The target is a bacteriocin immunity protein from Ligilactobacillus.

Target sequence: MEEKITENEIVRESYNFILDSSITDNERKAFINFKNSLGVGTEFSSALLDLSGDLRQIAVKNISKHVGLTPNVSEFYQKIVNYGQIKLNWARGLASYGMLF

Starting nanobody, numbered sequentially along the chain: DVQLVESGGGLVQAGGSLRLSCAASGFISDDMISYWGRQAPGKGREWVSGIDYDGSFIYYASSVKGRFTISRDNAKNTLYLQMNNLKPEDTALYYCATIYATDDEDDPVKEYWGQGTQVTVSS

Structure prediction before any mutation:
């Protein structure tokens, strides 16, 4: 298994989307909110969960119009879902106290 | 409304330096993101570097990282871009901008731009 994206890369790509003219304003707002939550000290995993939820809701709202997320945002969404899965697998793996599984 | 006025552009030889300034007036809020963008002839606009109000988020496009430095002086409401080791491909109209999210579902993001300052880098 190979990690596809790091926390620093997620932050960098999210900031790129804030300034990207090709995405929708609803998508842009989700990324601005992500940046603002990190700025007030929200923990990264919590902020990322909120971002992924915001993007999922945008995608669901657009289904009736046969429009998904902007392609680059959709690709990014898949990366952050995969990042969350990798982090979950790591947390469930061997811990410094745990050889219990 | 936000008014943004850029200055500091000009003609410079490759390898040279320029420092751009952006004076802001009008409505200023601490949740605004400020950034420098550029538009080369015949190309779309691209962002260059951004900074939030308190400086906790600073970002650079990969094409300028290590050469350009963004900063701000909130006492003067002024944004700066120090451009070093300039290349001919940096030739563009450089503009500053502010952007923030709103609670308005019909207008979820507001963005304001200045008119820009021309930077021309000769080979």
């Amino acid at each position: 298994m190979e990690e596809k994206i790091t926390e620093n890369e997620i932050v960098r790509e999210s900031y790129n989307f804030i300034l990207d003219s090709s995405i929708t304003d609803n998508e842009r707002k989700a990324f601005i909110n992500f940046k603002n939550s990190l700025g007030v000290g929200t923990e990264f995993s919590s902020a990322l969960l909120d971002l992924s939820g915001d993007l999922r809701q945008i995608a669901v709202k657009n289904i009736s119009k046969h429009v998904g997320l902007t392609p680059n945002v959709s690709e990014f969404y898949q990366k952050i879902v995969n990042y969350g899965q990798i982090k979950l697998n790591w947390a469930r793996g061997l811990a410094s106290y745990g050889m219990l599984f | 409304d936000v008014q943004l006025v850029e200055s500091g552009g000009g003609l410079v030889q490759a390898g040279g330096s320029l420092r751009l300034s952006c004076a802001a007036s009008g409505f200023i809020s601490d949740d605004m993101i400020s950034y420098w963008g550029r538009q080369a002839p015949g190309k779309g606009r691209e962002w260059v570097s951004g900074i939030d109000y308190d400086g906790s988020f600073i970002y650079y496009a990969s094409s300028v990282k290590g050469r350009f430095t963004i900063s701000r002086d909130n006492a003067k409401n002024t944004l700066y871009l120090q451009m070093n080791n300039l290349k001919p491909e940096d030739t563009a109209l450089y503009y500053c901008a502010t952007i923030y999210a709103t609670d308005d579902e019909d207008d979820p993001v507001k963005e304001y731009w200045g008119q820009g300052t021309q930077v021309t880098v000769s080979s």

Nothing here was measured; all structures and effects on binding are computed predictions.

## Trial 1: Arginine at 109

Can you tell whether arginine in place of the binder's Val109 improves or worsens binding? It is predicted to worsen it greatly. Val109, in the CDR3 loop, rests against the target's Asp25, Arg28 and Lys29, and the variant finds no reliable binding position. Arginine could pair with the aspartate, but its length and the two positive neighbours probably count against it.

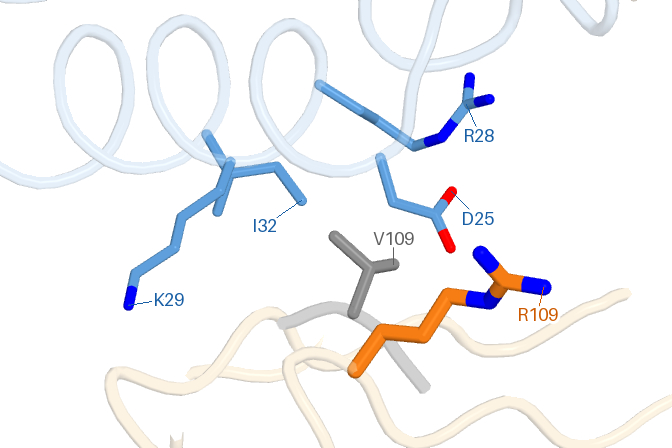
Arginine (orange) in place of Val109 (gray), overlaid on the earlier pose, with target Asp25, Arg28, Lys29 and Ile32 (blue). In every panel, a dashed line is a polar contact in that particular model; some don't hold up in repeat predictions, and the text doesn't count them.

## Trial 2: Isoleucine at 109

Does isoleucine in place of Val109 render the binder less effective? No, it is predicted to be about equally effective. Isoleucine keeps valine's branched, nonpolar character and meets the same target residues, Asp25, Arg28 and Lys29. The extra carbon brings no clear benefit, so the starting design remains the current lead.

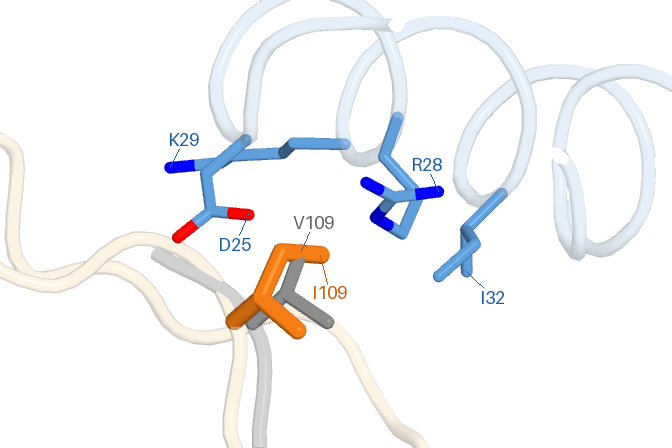
Isoleucine in place of Val109, with target Asp25, Arg28, Lys29 and Ile32.

## Trial 3: Proline at 52

Would you say that proline in place of the binder's Asp52 damages the interface? Yes, predicted binding suffers. This CDR2 aspartate lies against the target's Lys35 and forms a salt bridge with it, whereas the variant cannot be placed with confidence. Proline removes the charge and restricts the backbone, and either could explain the loss.

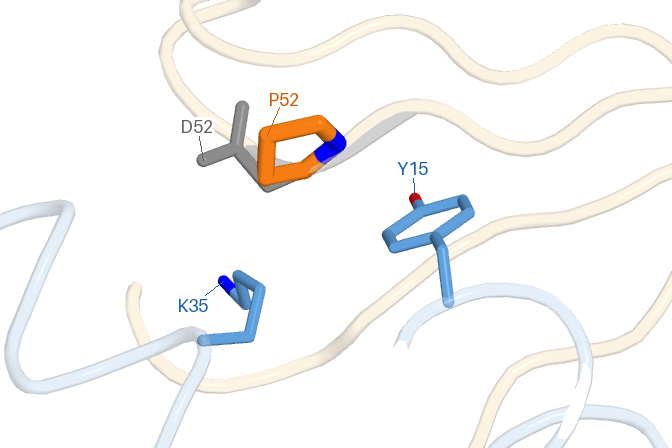
Proline in place of Asp52, overlaid on the earlier pose, with target Tyr15 and Lys35.

## Trial 4: Glutamine at 109

Does the variant with glutamine in place of Val109 bind less well than the current lead? Yes, far less well in the prediction. Valine's fit against the target's Asp25, Arg28 and Lys29 gives way to an uncertain complex. Even charged residues have hydrocarbon stems, which may suit a compact nonpolar partner better than a flexible amide.

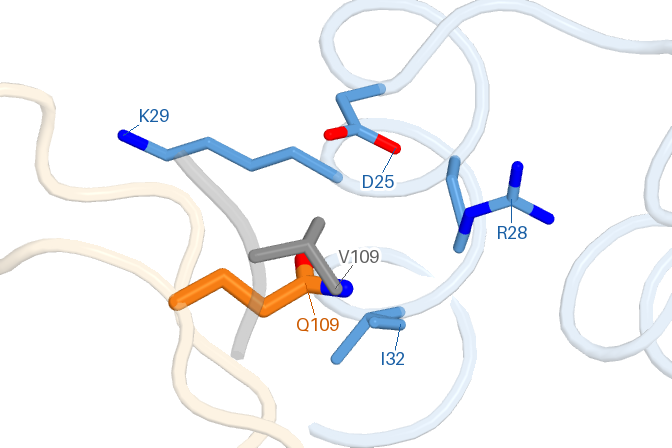
Glutamine in place of Val109, overlaid on the earlier pose, with target Asp25, Arg28, Lys29 and Ile32.

## Trial 5: Glutamine at 59

What is the expected outcome of glutamine in place of the binder's Tyr59? Binding is predicted to improve. Both side chains at this CDR2 position lean on the target's Tyr15, and after the swap the binder's Phe57 also reaches the target's Ile18. A slimmer residue may let the neighbouring ring settle closer. This variant becomes the current lead.

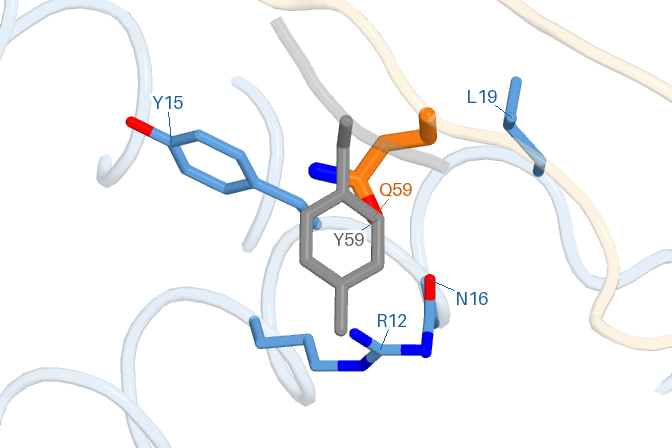
Glutamine in place of Tyr59, with target Arg12, Tyr15, Asn16 and Leu19.

## Trial 6: Tyrosine at 102

Does tyrosine in place of the binder's Thr102 improve or worsen binding? It sharply worsens predicted binding. Thr102, in CDR3, makes a backbone hydrogen bond to the target's Lys29, and no dependable complex emerges with tyrosine. A backbone bond needs no particular side chain, so the ring may act indirectly by changing the loop's shape.

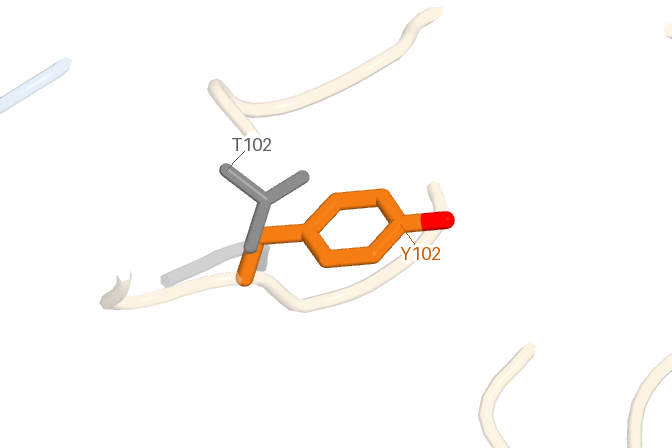
Tyrosine in place of Thr102, overlaid on the earlier pose, with no target residue near enough to draw.

## Trial 7: Arginine at 109 with Gln59

With Gln59 present, does arginine in place of Val109 make the binder less effective? Yes, it is predicted to be far less effective. Valine still meets the target's Asp25, Arg28 and Lys29, and arginine again leaves the binder's placement unresolved. The change in CDR2 apparently does nothing to accommodate it.

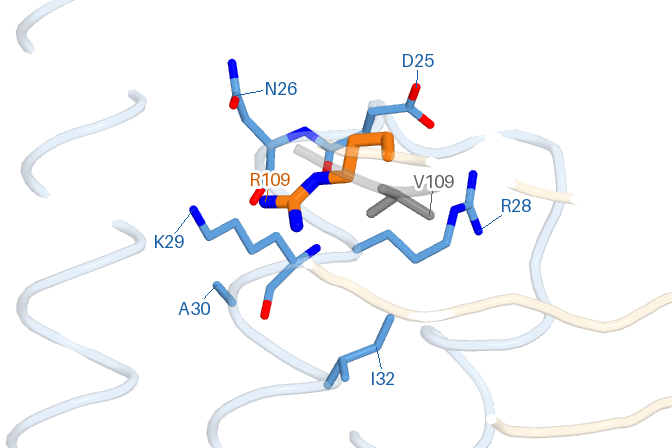
Arginine in place of Val109, overlaid on the earlier pose, with target residues including Asp25, Arg28, Lys29 and Ile32.

## Trial 8: Tryptophan at 102

Would you expect tryptophan in place of the binder's Thr102 to damage the interface? Yes, modelled binding suffers badly. The current lead has a backbone hydrogen bond here to the target's Lys29, while the variant has no trustworthy bound arrangement. Together with the tyrosine result, this suggests that the loop tolerates large rings poorly at this position.

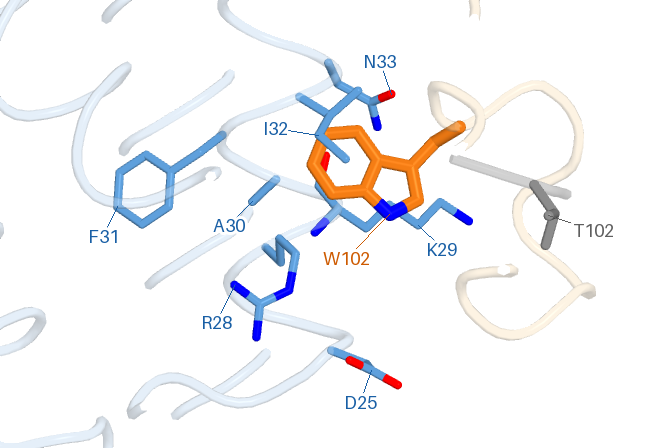
Tryptophan in place of Thr102, overlaid on the earlier pose, with target residues including Arg28, Lys29, Ile32 and Asn33.

## Trial 9: Tryptophan at 35

Does the variant with tryptophan in place of Tyr35 bind less well than the current lead? Yes, it is computed to bind much less well. The binder's Tyr35, in CDR1, sits against the target's Leu19, and with tryptophan the docking becomes uncertain. Both residues are aromatic, so the larger double ring may simply be the wrong shape for the space.

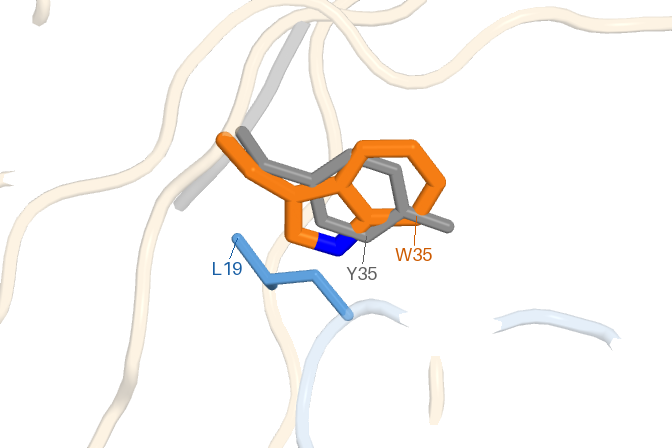
Tryptophan in place of Tyr35, with target Leu19.

## Trial 10: Aspartate at 99

What should we expect from aspartate in place of the binder's Ile99? Greatly diminished binding is predicted. This CDR3 isoleucine touches the target's Arg28 and Ile32, and the variant yields no convincing complex. Aspartate might attract the arginine, but losing nonpolar contact and burying a charge beside isoleucine probably cost more.

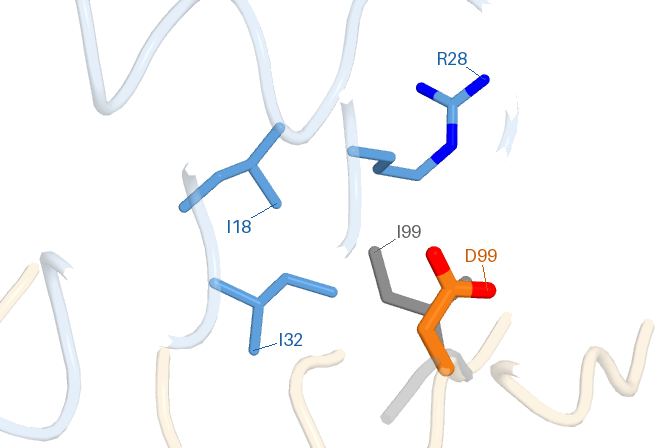
Aspartate in place of Ile99, overlaid on the earlier pose, with target Ile18, Arg28 and Ile32.

## Trial 11: Tryptophan at 109

Can you tell whether tryptophan in place of the binder's Val109 helps or hurts binding? It hurts predicted binding severely. Where valine nestles against the target's Asp25, Arg28 and Lys29, tryptophan gives no reliable fit. Since isoleucine is tolerated, size seems to matter here as well as nonpolar character.

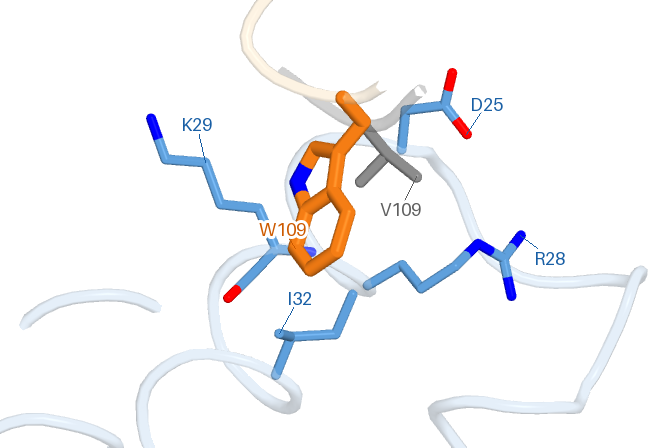
Tryptophan in place of Val109, overlaid on the earlier pose, with target Asp25, Arg28, Lys29 and Ile32.

## Trial 12: Tyrosine at 33

Does tyrosine in place of Ile33 render the binder less effective? Yes, far less effective, by prediction. Ile33, in CDR1, lies against the target's Ile18 and Lys35, and the variant has no well-defined position on the target. A long, rigid ring may crowd this part of the interface.

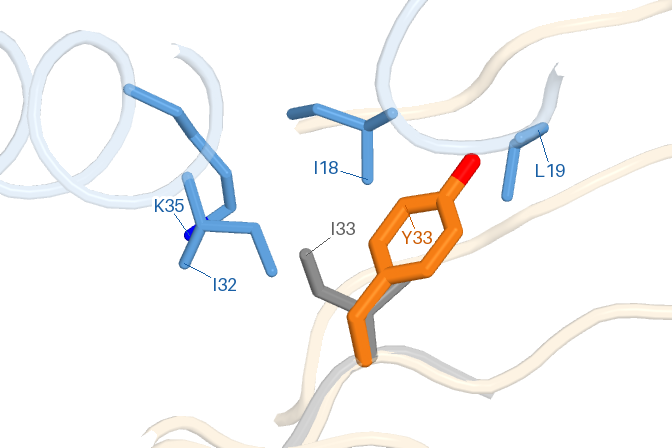
Tyrosine in place of Ile33, overlaid on the earlier pose, with target Ile18, Leu19, Ile32 and Lys35.

## Trial 13: Lysine at 111

Would you say that lysine in place of the binder's Glu111 damages the interface? No, it is expected to benefit binding. The CDR3 glutamate has no consistent contact with the target, whereas lysine forms a salt bridge with the target's Asp25. It also comes near the target's positive Arg28, but the attraction apparently outweighs that repulsion. The current lead now carries Gln59 and Lys111.

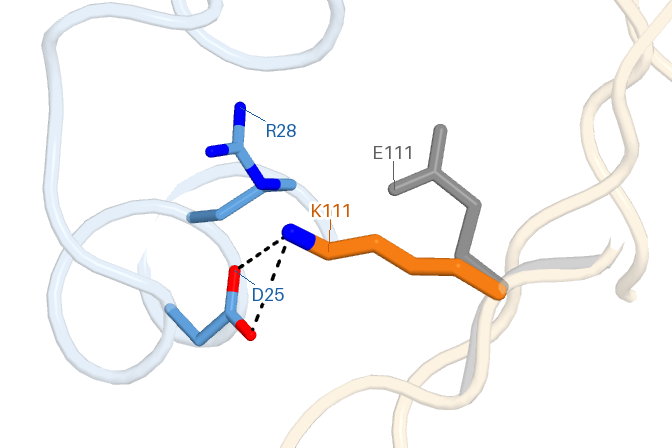
Lysine in place of Glu111, with target Asp25 and Arg28.

## Trial 14: Arginine at 33

Does the variant with arginine in place of Ile33 bind less well than the current lead? Yes, its predicted binding is far weaker. The binder's Ile33 now touches the target's Ile32 as well as Ile18 and Lys35, while arginine leaves the complex in doubt. A long, positive side chain could both crowd the isoleucines and repel the lysine.

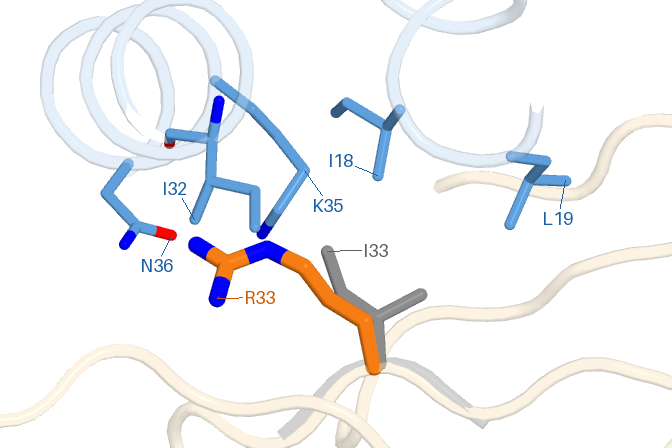
Arginine in place of Ile33, overlaid on the earlier pose, with target Ile18, Leu19, Ile32, Lys35 and Asn36.

## Trial 15: Asparagine at 35

What is the expected outcome of asparagine in place of the binder's Tyr35? Modelled binding falls steeply. Tyrosine covers the target's Leu19, and the variant cannot be docked reliably. Asparagine is probably too short and polar to do that job. With tryptophan also losing, the position appears to favor a ring of about tyrosine's size.

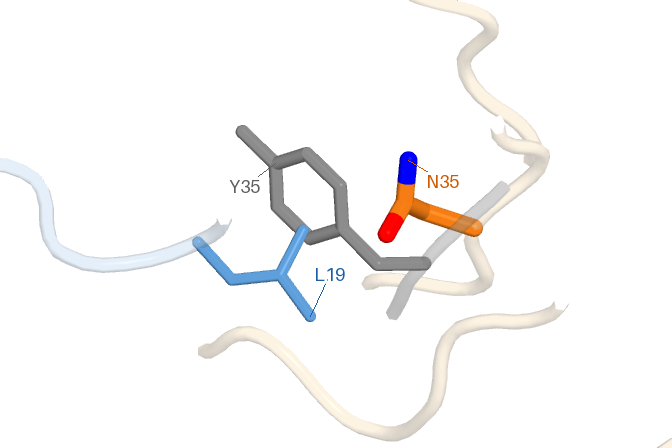
Asparagine in place of Tyr35, with target Leu19.

## Trial 16: Tyrosine at 33 with Lys111

With Lys111 present, does tyrosine in place of the binder's Ile33 improve or worsen binding? It is predicted to worsen it. The ring keeps contact with the target's Ile18 and Lys35 but trades Ile32 for Leu19. Meanwhile, the binder's Asp52 loses its salt bridge to the target's Lys35, and the binder's Phe57 leaves the target's Ile18. Making room for the ring seems to disturb its neighbours.

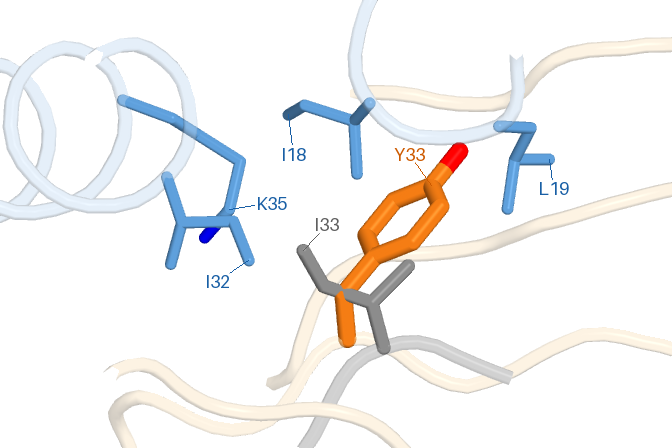
Tyrosine in place of Ile33, with target Ile18, Leu19, Ile32 and Lys35.

## Trial 17: Arginine at 109 with Lys111

Does arginine in place of Val109 make the binder less effective now that it carries Lys111? Yes, it is again predicted to be much less effective. Valine here contacts the target's Ile32 along with Asp25, Arg28 and Lys29, and arginine produces no credible bound structure. The same result in three backgrounds points to a local mismatch.

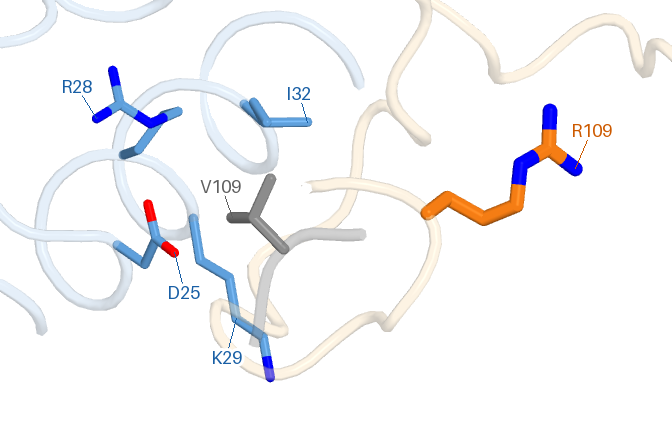
Arginine in place of Val109, overlaid on the earlier pose, with target Asp25, Arg28, Lys29 and Ile32.

## Trial 18: Aspartate at 33

Would you expect aspartate in place of the binder's Ile33 to damage the interface? No, predicted binding benefits greatly. Isoleucine's nonpolar contacts with the target's Ile18, Ile32 and Lys35 give way to a salt bridge with that lysine. A short, negative side chain plausibly suits this spot where bulky tyrosine and positive arginine do not.

The binder also shifts on the target. Its Tyr35 gains contact with the target's Tyr15 and Ile18, and its framework residue Trp47 reaches the target's Arg12. Its Phe57 leaves the target's Tyr15 and Ile18, and its Ala101 leaves the target's Ile32. The gain may therefore reflect the new seating as well as the charge pair. This variant becomes the current lead.

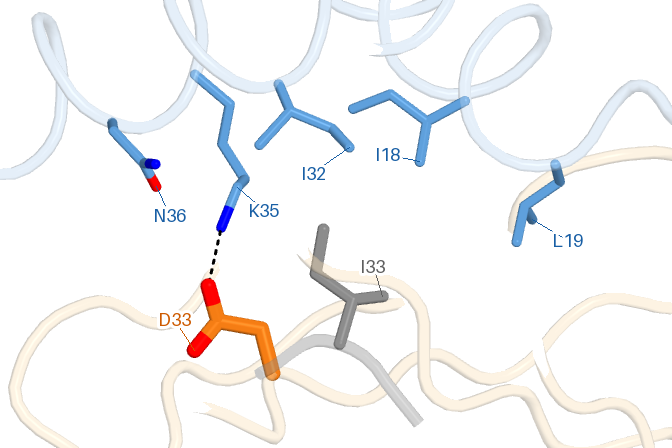
Aspartate in place of Ile33, with target Ile18, Leu19, Ile32, Lys35 and Asn36.

## What this target wants from a binder

The best design overall carries three swaps: aspartate in place of Ile33, glutamine in place of Tyr59 and lysine in place of Glu111. It is predicted to bind far better than the starting nanobody, and its interface is modelled with confidence.

Final sequence: DVQLVESGGGLVQAGGSLRLSCAASGFISDDMDSYWGRQAPGKGREWVSGIDYDGSFIQYASSVKGRFTISRDNAKNTLYLQMNNLKPEDTALYYCATIYATDDEDDPVKKYWGQGTQVTVSS

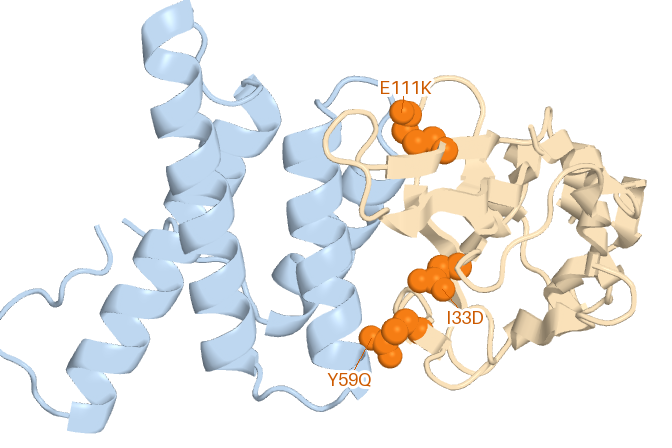
The whole final complex, with the target pale blue, the binder pale orange and the side chains that differ from the start as orange spheres.

The predictions favor complementary charges at two binder positions: a short acidic residue at 33 for the target's Lys35, and lysine at 111 for the target's Asp25. An opposite charge nearby is not enough in itself, as aspartate at 99 and arginine at 109 show.

They also favor aromatic and nonpolar cover for the target's helical patch of Tyr15, Ile18 and Leu19. In the final model, the binder's Tyr35, Trp47 and Ile99 share that task, and glutamine is preferred to tyrosine alongside them at 59. The binder's Phe57 rests on the target's Lys35, Leu38 and Gly39. Neither Trp47 nor Phe57 is varied, so their value is inferred from contacts alone.

Along the target's Asp25, Arg28, Lys29 and Ile32, the predictions favor a compact, branched, nonpolar residue at binder position 109, either valine or isoleucine. They also favor keeping the binder's Thr102, with its backbone hydrogen bond to the target's Lys29.

On the binder, the predictions argue against tyrosine or arginine at 33, tryptophan or asparagine at 35, proline at 52, aspartate at 99, large rings at 102, and long polar or bulky side chains at 109.